# Nanobody substitutions against nitrogen regulatory protein P-II

The target is nitrogen regulatory protein P-II from Pseudomonadota.

Target sequence: MLVVRRKLEIFVEPHARERIEAMLGASGFKGWSVFEGFEGSGAHGVWRQSGVDEKGLNLLIAIGDEQAAEAALTWLGDYFKIYPGIVSASDVEVMRAERF

Starting nanobody, numbered sequentially along the chain: QVKLQQSGGGLVQPGGSLRLSCAASESISGMYFMGWYRQAPGNQRELVATINSADKINYADSVKGRFTISRDNAKNTVYLQMNNLEPGDTAVYYCNLKIFPLGGPDENYWGQGTQVTVSS

Structure prediction before any mutation:
Amino acid sequence: MLVVRRKLEIFVEPHARERIEAMLGASGFKGWSVFEGFEGSGAHGVWRQSGVDEKGLNLLIAIGDEQAAEAALTWLGDYFKIYPGIVSASDVEVMRAERF
Amino acid sequence: QVKLQQSGGGLVQPGGSLRLSCAASESISGMYFMGWYRQAPGNQRELVATINSADKINYADSVKGRFTISRDNAKNTVYLQMNNLEPGDTAVYYCNLKIFPLGGPDENYWGQGTQVTVSS
């Protein structure tokens, strides 16, 4: 059986990863996954992760209930006024909804 | 350095109520989360309830409808009203404050814990 939950996809600089993880936990998410970006294209041109350059991108994906998503999104709204990054939110259907 | 003063807790019968308080030693500005986690013997510490600086609240599924978190900004204090208590609510409850300063390192403070015991 599938149940509706809210998914956040959070794109941030790698050095922000631990801060985003702490925020997600405090917002009520039970878990998330972190992915390292290999390359991409944005308003400032093409970028590519390199072994000696710590610039790049981390993607954090978290699925949770609406309360957790709302708490995280208000925090991210303030965060992105100062620091670079993007968040998208969507409704998704999940199996084993008690895990989210 | 912020200190968290916890109060409340104790022994109650099933169906009873308790109110927990957590006072911060100074006013907290900026982006933060404040609330409670709990830990029963043999278990991992789990989130019970949090309120952030924008008044967004999260409750653990197991306490929704029975517990209420609230904040008194004048006293730098958060409260947890626990109603219709069940034996499964037995745990040490820890107040937590996470502060996310823009331009500075994150801060994470814990209270010393208070025992809540629900026994028949």
């Amino acid at each position: 059986m599938l149940v509706v939950r809210r998914k956040l996809e959070i794109f941030v600089e790698p050095h922000a990863r631990e801060r985003i993880e702490a925020m997600l936990g405090a917002s009520g998410f039970k878990g998330w996954s972190v992915f390292e970006g290999f390359e991409g294209s944005g308003a400032h041109g093409v970028w590519r992760q390199s072994g000696v350059d710590e610039k790049g991108l981390n993607l954090l994906i978290a699925i949770g209930d609406e309360q957790a998503a709302e708490a995280a999104l208000t925090w991210l709204g303030d965060y992105f006024k100062i620091y670079p990054g993007i968040v998208s939110a969507s409704d998704v259907e999940v199996m084993r909804a008690e895990r989210f | 350095q912020v200190k968290l003063q916890q109060s409340g807790g104790g022994l109650v019968q099933p169906g009873g109520s308790l109110r927990l308080s957590c006072a911060a030693s100074e006013s907290i500005s900026g982006m933060y989360f404040m609330g409670w986690y709990r830990q029963a013997p043999g278990n991992q510490r789990e989130l019970v309830a949090t309120i952030n600086s924008a008044d967004k609240i999260n409750y653990a599924d197991s306490v929704k409808g029975r517990f209420t978190i609230s904040r008194d900004n004048a006293k730098n204090t958060v409260y947890l009203q626990m109603n219709n208590l069940e034996p499964g609510d037995t745990a040490v409850y820890y107040c937590n404050l996470k502060i996310f300063p823009l331009g500075g390192p994150d801060e994470n403070y814990w209270g010393q814990g208070t025992q809540v015991t629900v026994s028949s």

All structures here are computed, and the effect of each substitution is inferred from those predictions rather than measured.

## CDR2 and CDR1 against the target helices

The first variant changes binder Asn52 to Ala, removing a CDR2 amide that hydrogen-bonds to target Thr74 and the backbone of Ala71. It ranks worse than the starting sequence and has no reliably predicted binding mode. A methyl group cannot make those bonds, which probably help anchor the loop.

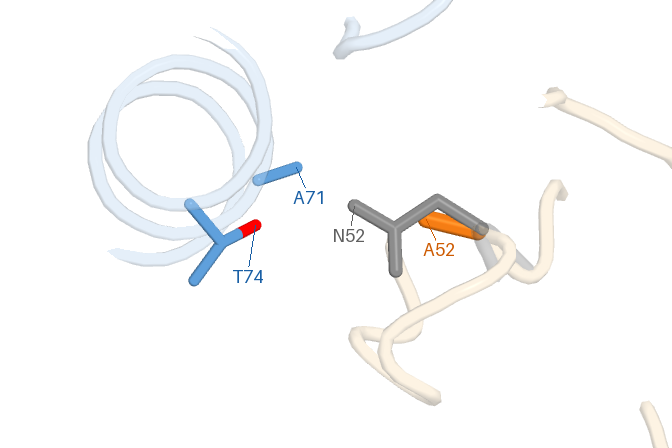
Asn52 to Ala, overlaid on the parent pose by target Ala71 and Thr74, with the old side chain gray, the new one orange and target residues blue. Dashes in these pictures mark polar contacts in a single prediction; the description keeps to bonds found in a majority of the models.

In CDR1, Phe33 to Trp enlarges a ring that rests against target Met23, Ala26, Ser27 and Trp75. Predicted affinity decreases, and the complex becomes uncertain. The indole may be too bulky for this patch.

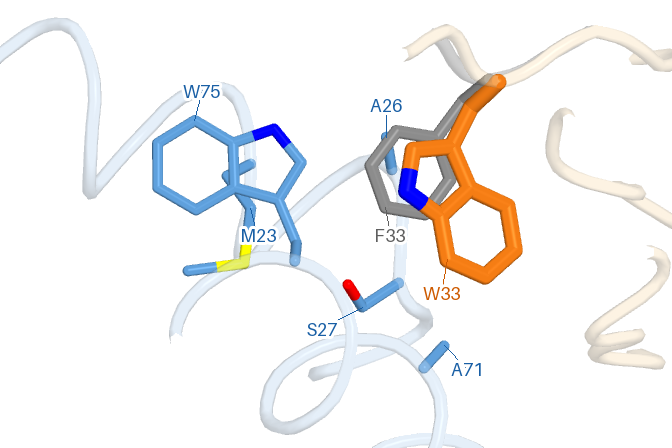
Phe33 to Trp, overlaid on the parent pose near target Met23, Ala26, Ser27 and Trp75.

Binder Asn52 to Arg replaces the amide bonded to target Ala71 and Thr74 with a long, charged side chain. This is predicted to weaken binding and leaves the placement in doubt. Arginine can donate hydrogen bonds, but probably not at asparagine's short reach.

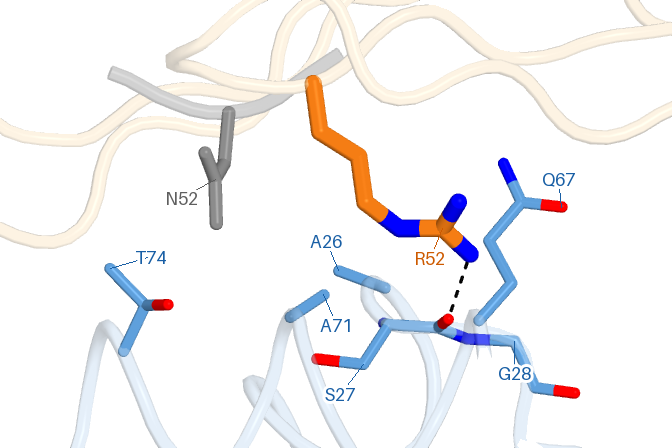
Asn52 to Arg, with target residues including Ala71 and Thr74.

Binder Phe33 to Tyr adds a hydroxyl to the ring facing target Met23, Ala26, Ser27 and Trp75. The variant ranks worse, with no dependable model of the complex. This largely nonpolar patch may offer the hydroxyl neither room nor a partner.

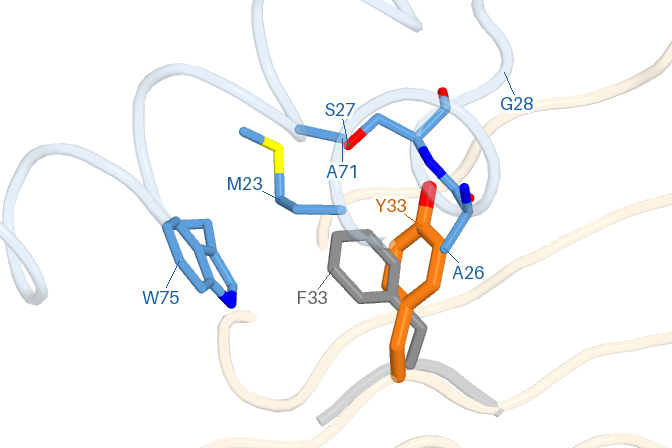
Phe33 to Tyr, overlaid on the parent pose near target Met23, Ala26, Ser27 and Trp75.

## CDR3 at target Arg19

Binder Asp106 lies against target Arg19 and forms a salt bridge with it. Changing Asp106 to Thr lowers predicted affinity, and the nanobody's position is unresolved. A neutral side chain cannot keep the charge pairing, which likely helps hold CDR3 in place.

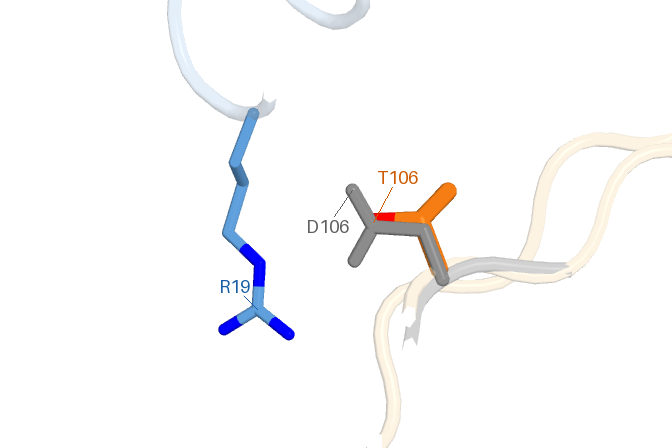
Asp106 to Thr, overlaid on the parent pose beside target Arg19.

## The center and rim of the CDR1 and CDR2 surface

Ile57 to Ser alters a CDR2 residue that only grazes target Gln67. The variant ranks better and becomes the parent sequence. Serine is just as peripheral, while in CDR3 the backbone hydrogen bond to target Tyr83 shifts from Gly103 to Leu102. The local contacts do not explain the gain.

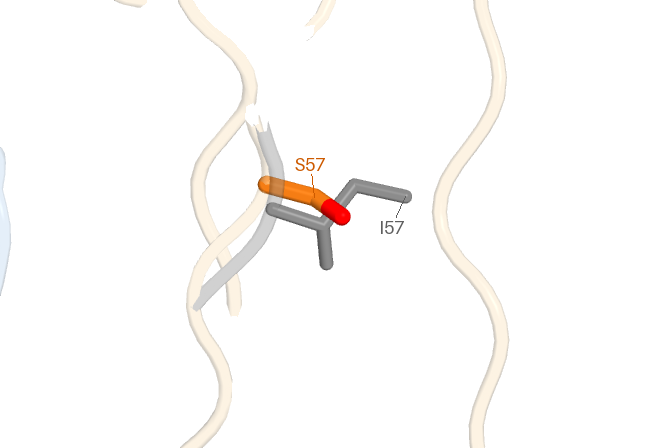
Ile57 to Ser, with no target residue close enough to be drawn.

Binder Phe33 to Ile puts a branched aliphatic group in place of the ring against target Met23, Ala26, Ser27 and Trp75. Predicted affinity falls sharply, and no credible arrangement emerges. Together with the Trp and Tyr variants, this suggests that phenylalanine's size and flat shape matter beyond hydrophobicity alone.

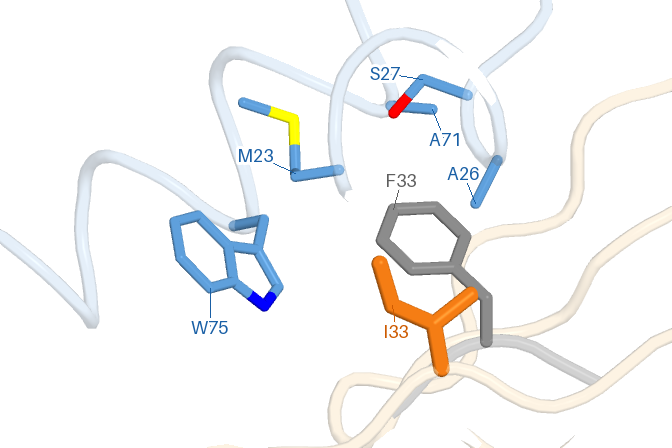
Phe33 to Ile, with target Met23, Ala26, Ser27, Ala71 and Trp75.

Met31 in CDR1 nestles against target Trp75, Asp78 and Tyr79. Met31 to Arg ranks far worse, and its docking is uncertain. Although Asp78 offers an opposite charge, the aromatic neighbors may prefer a nonpolar partner.

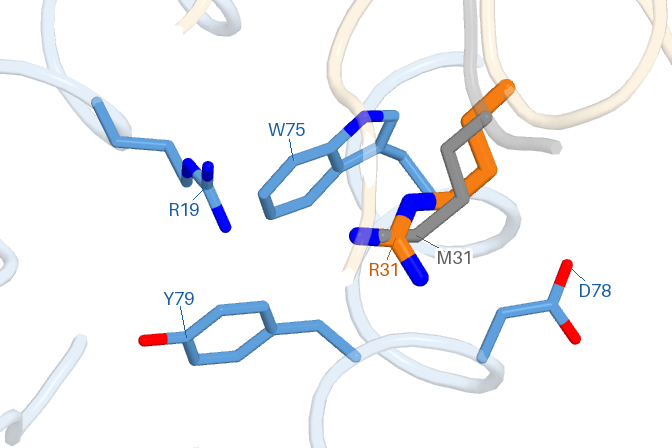
Met31 to Arg, with target Arg19, Trp75, Asp78 and Tyr79.

Binder Asn52 to Phe exchanges the hydrogen bonds to target Ala71 and Thr74 for aromatic bulk. Binding is predicted to weaken greatly, with no trustworthy placement. Small, charged and aromatic replacements all fall short here, pointing to a need for a compact polar group.

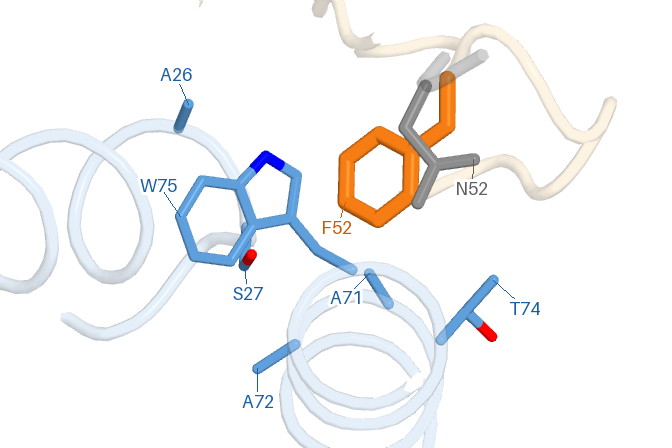
Asn52 to Phe, with target residues including Ala71, Thr74 and Trp75.

Ala54 to Ile enlarges a CDR2 residue that only brushes target Thr74 in the parent sequence. The variant ranks much worse and cannot be positioned with confidence. So faint a contact explains little, though a branched side chain might crowd the helix or distort the CDR2 turn.

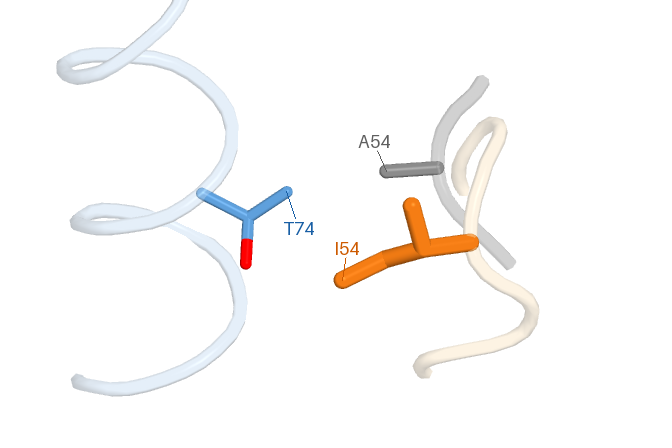
Ala54 to Ile, beside target Thr74.

Binder Met31 to His sets an imidazole where methionine meets target Trp75, Asp78 and Tyr79. Predicted affinity decreases steeply, and the modelled complex is unreliable. Like arginine, histidine is more polar than methionine, whose flexible, nonpolar chain probably fits the aromatic surface better.

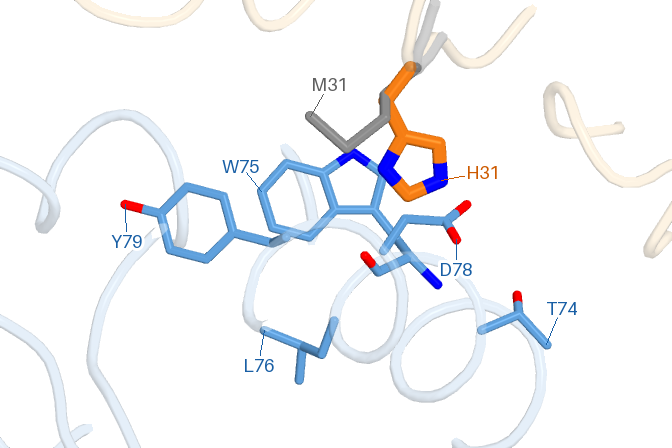
Met31 to His, overlaid on the parent pose near target Trp75, Asp78 and Tyr79.

Asn58 in CDR2 touches target Ser27 and hydrogen-bonds to its backbone. Asn58 to Tyr is predicted to strengthen binding substantially, and joins Ser57 in the parent sequence. The hydrogen bond is lost, but the ring spreads across target Ser27, Gly28, Gln67 and Ala68, and the backbone of binder Tyr59 gains a hydrogen bond to Gln67. The broader contact likely outweighs what is given up.

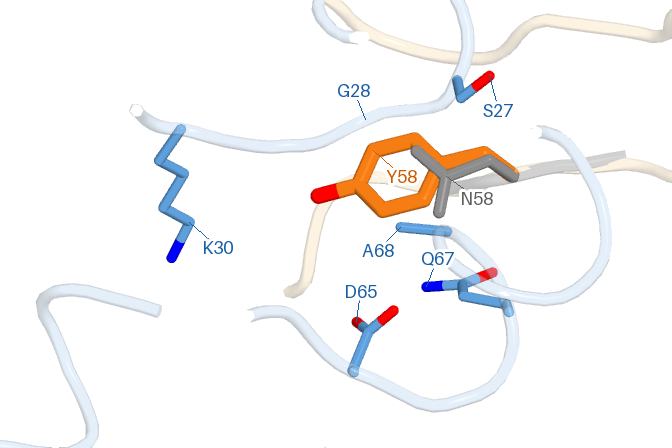
Asn58 to Tyr, with target residues including Ser27, Gly28, Gln67 and Ala68.

## CDR3 and the edge of CDR2

Lys98 to Ile changes a CDR3 residue in marginal contact with target Ala22 and Ala26. Predicted affinity increases, so Ile98 is carried forward too. Its contact with the alanines remains just as light and does not account for the result. Removing a charge beside a nonpolar surface may help, as may better support for the loop.

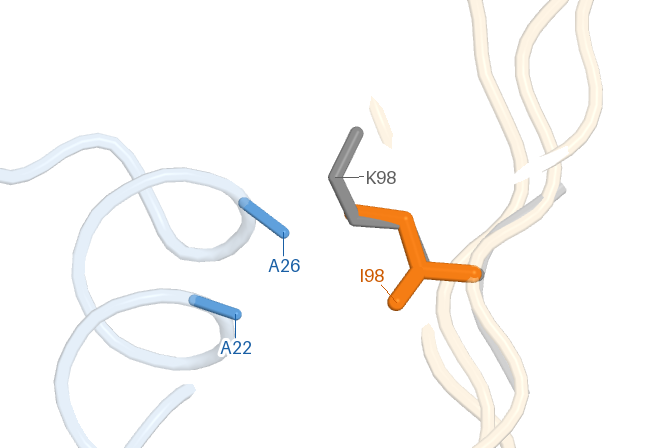
Lys98 to Ile, with target Ala22 and Ala26.

Binder Pro101 hydrogen-bonds through its backbone to target Arg19. With Pro101 to Glu, the variant ranks worse than the parent sequence. The backbone bond survives, but the new acid forms no salt bridge with Arg19; elsewhere, binder Lys56 gains one with target Glu70. The contacts do not explain the decline, which may reflect losing proline's restraint on the loop.

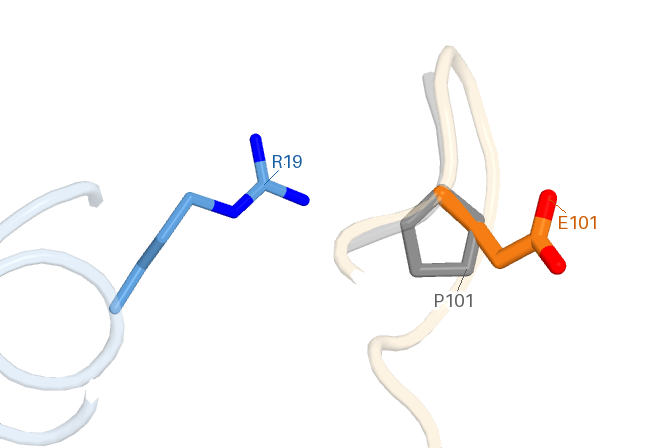
Pro101 to Glu, beside target Arg19.

In CDR2, Lys56 to Ala shortens a side chain lying along target Ala71 and Thr74. The ranking is essentially unchanged, and the parent sequence keeps lysine. Alanine touches the same residues, suggesting that the part nearest the backbone supplies the useful contact and the charged tip adds little.

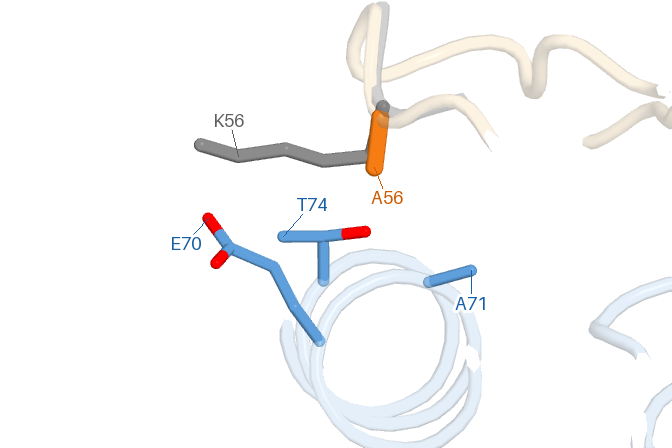
Lys56 to Ala, with target Glu70, Ala71 and Thr74.

Phe100 to Trp expands the CDR3 ring seated among target Arg19, Ala22, Met23 and Trp75. The substitution is predicted to weaken binding. Tryptophan keeps these neighbors and binder Phe33 gains contact with target Ala71, but the backbone of binder Gly104 loses its hydrogen bond to Arg19. The larger ring may nudge the loop out of position.

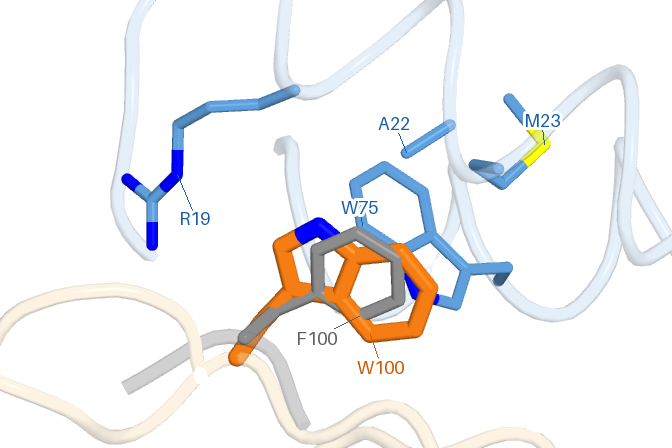
Phe100 to Trp, with target Arg19, Ala22, Met23 and Trp75.

Binder Phe100 to Leu places a smaller, nonaromatic side chain among target Arg19, Ala22, Met23 and Trp75. This variant ranks far worse. Leucine no longer reaches Ala22, and binder Asn52 loses its hydrogen bond to target Thr74, although binder Tyr58 gains one to the backbone of target Gly28. Leucine probably underfills a site that tryptophan overfills.

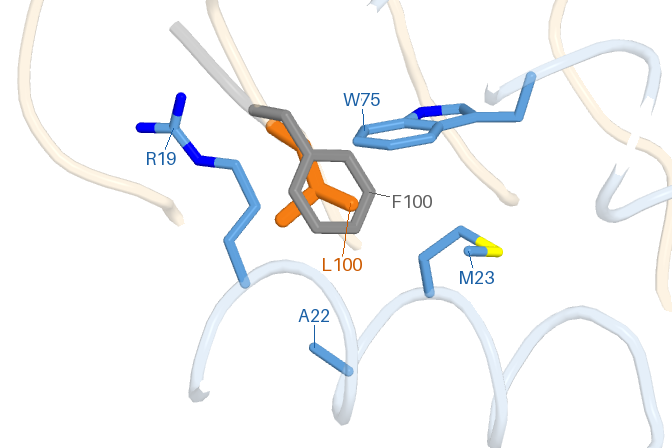
Phe100 to Leu, with target Arg19, Ala22, Met23 and Trp75.

## The resulting interface

The best design combines Ile57 to Ser, Asn58 to Tyr and Lys98 to Ile. It ranks far better than the starting nanobody, and its interface is predicted with moderate confidence.

Final sequence: QVKLQQSGGGLVQPGGSLRLSCAASESISGMYFMGWYRQAPGNQRELVATINSADKSYYADSVKGRFTISRDNAKNTVYLQMNNLEPGDTAVYYCNLIIFPLGGPDENYWGQGTQVTVSS

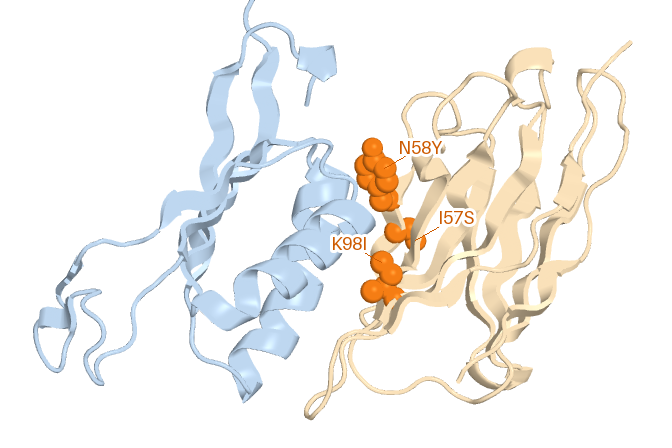
The final complex, with the target pale blue, the binder pale orange and side chains that differ from the start shown as orange spheres.

The predictions favor a closely fitted nonpolar center around target Met23 and Trp75. Binder positions 33 and 100 do best with phenylalanine, ahead of both the larger rings and the aliphatic side chains tried. Position 31 prefers flexible methionine to arginine or histidine against target Trp75 and Tyr79.

Around this center, the models favor specific polar anchors: binder Asn52 for target Ala71 and Thr74, and binder Asp106 for target Arg19, which also bonds to the CDR3 backbone. Tyrosine at binder position 58 brings the largest predicted gain, covering the patch from target Ser27 and Gly28 to Gln67 and Ala68. Binder Ser57 and Ile98 are favored for less clear reasons, and position 56 accepts lysine or alanine.

To preserve predicted affinity, avoid resizing the central rings, making binder position 31 polar, replacing the Asn52 or Asp106 anchors, adding branched bulk at position 54, or trading Pro101 for an acid simply because target Arg19 is nearby.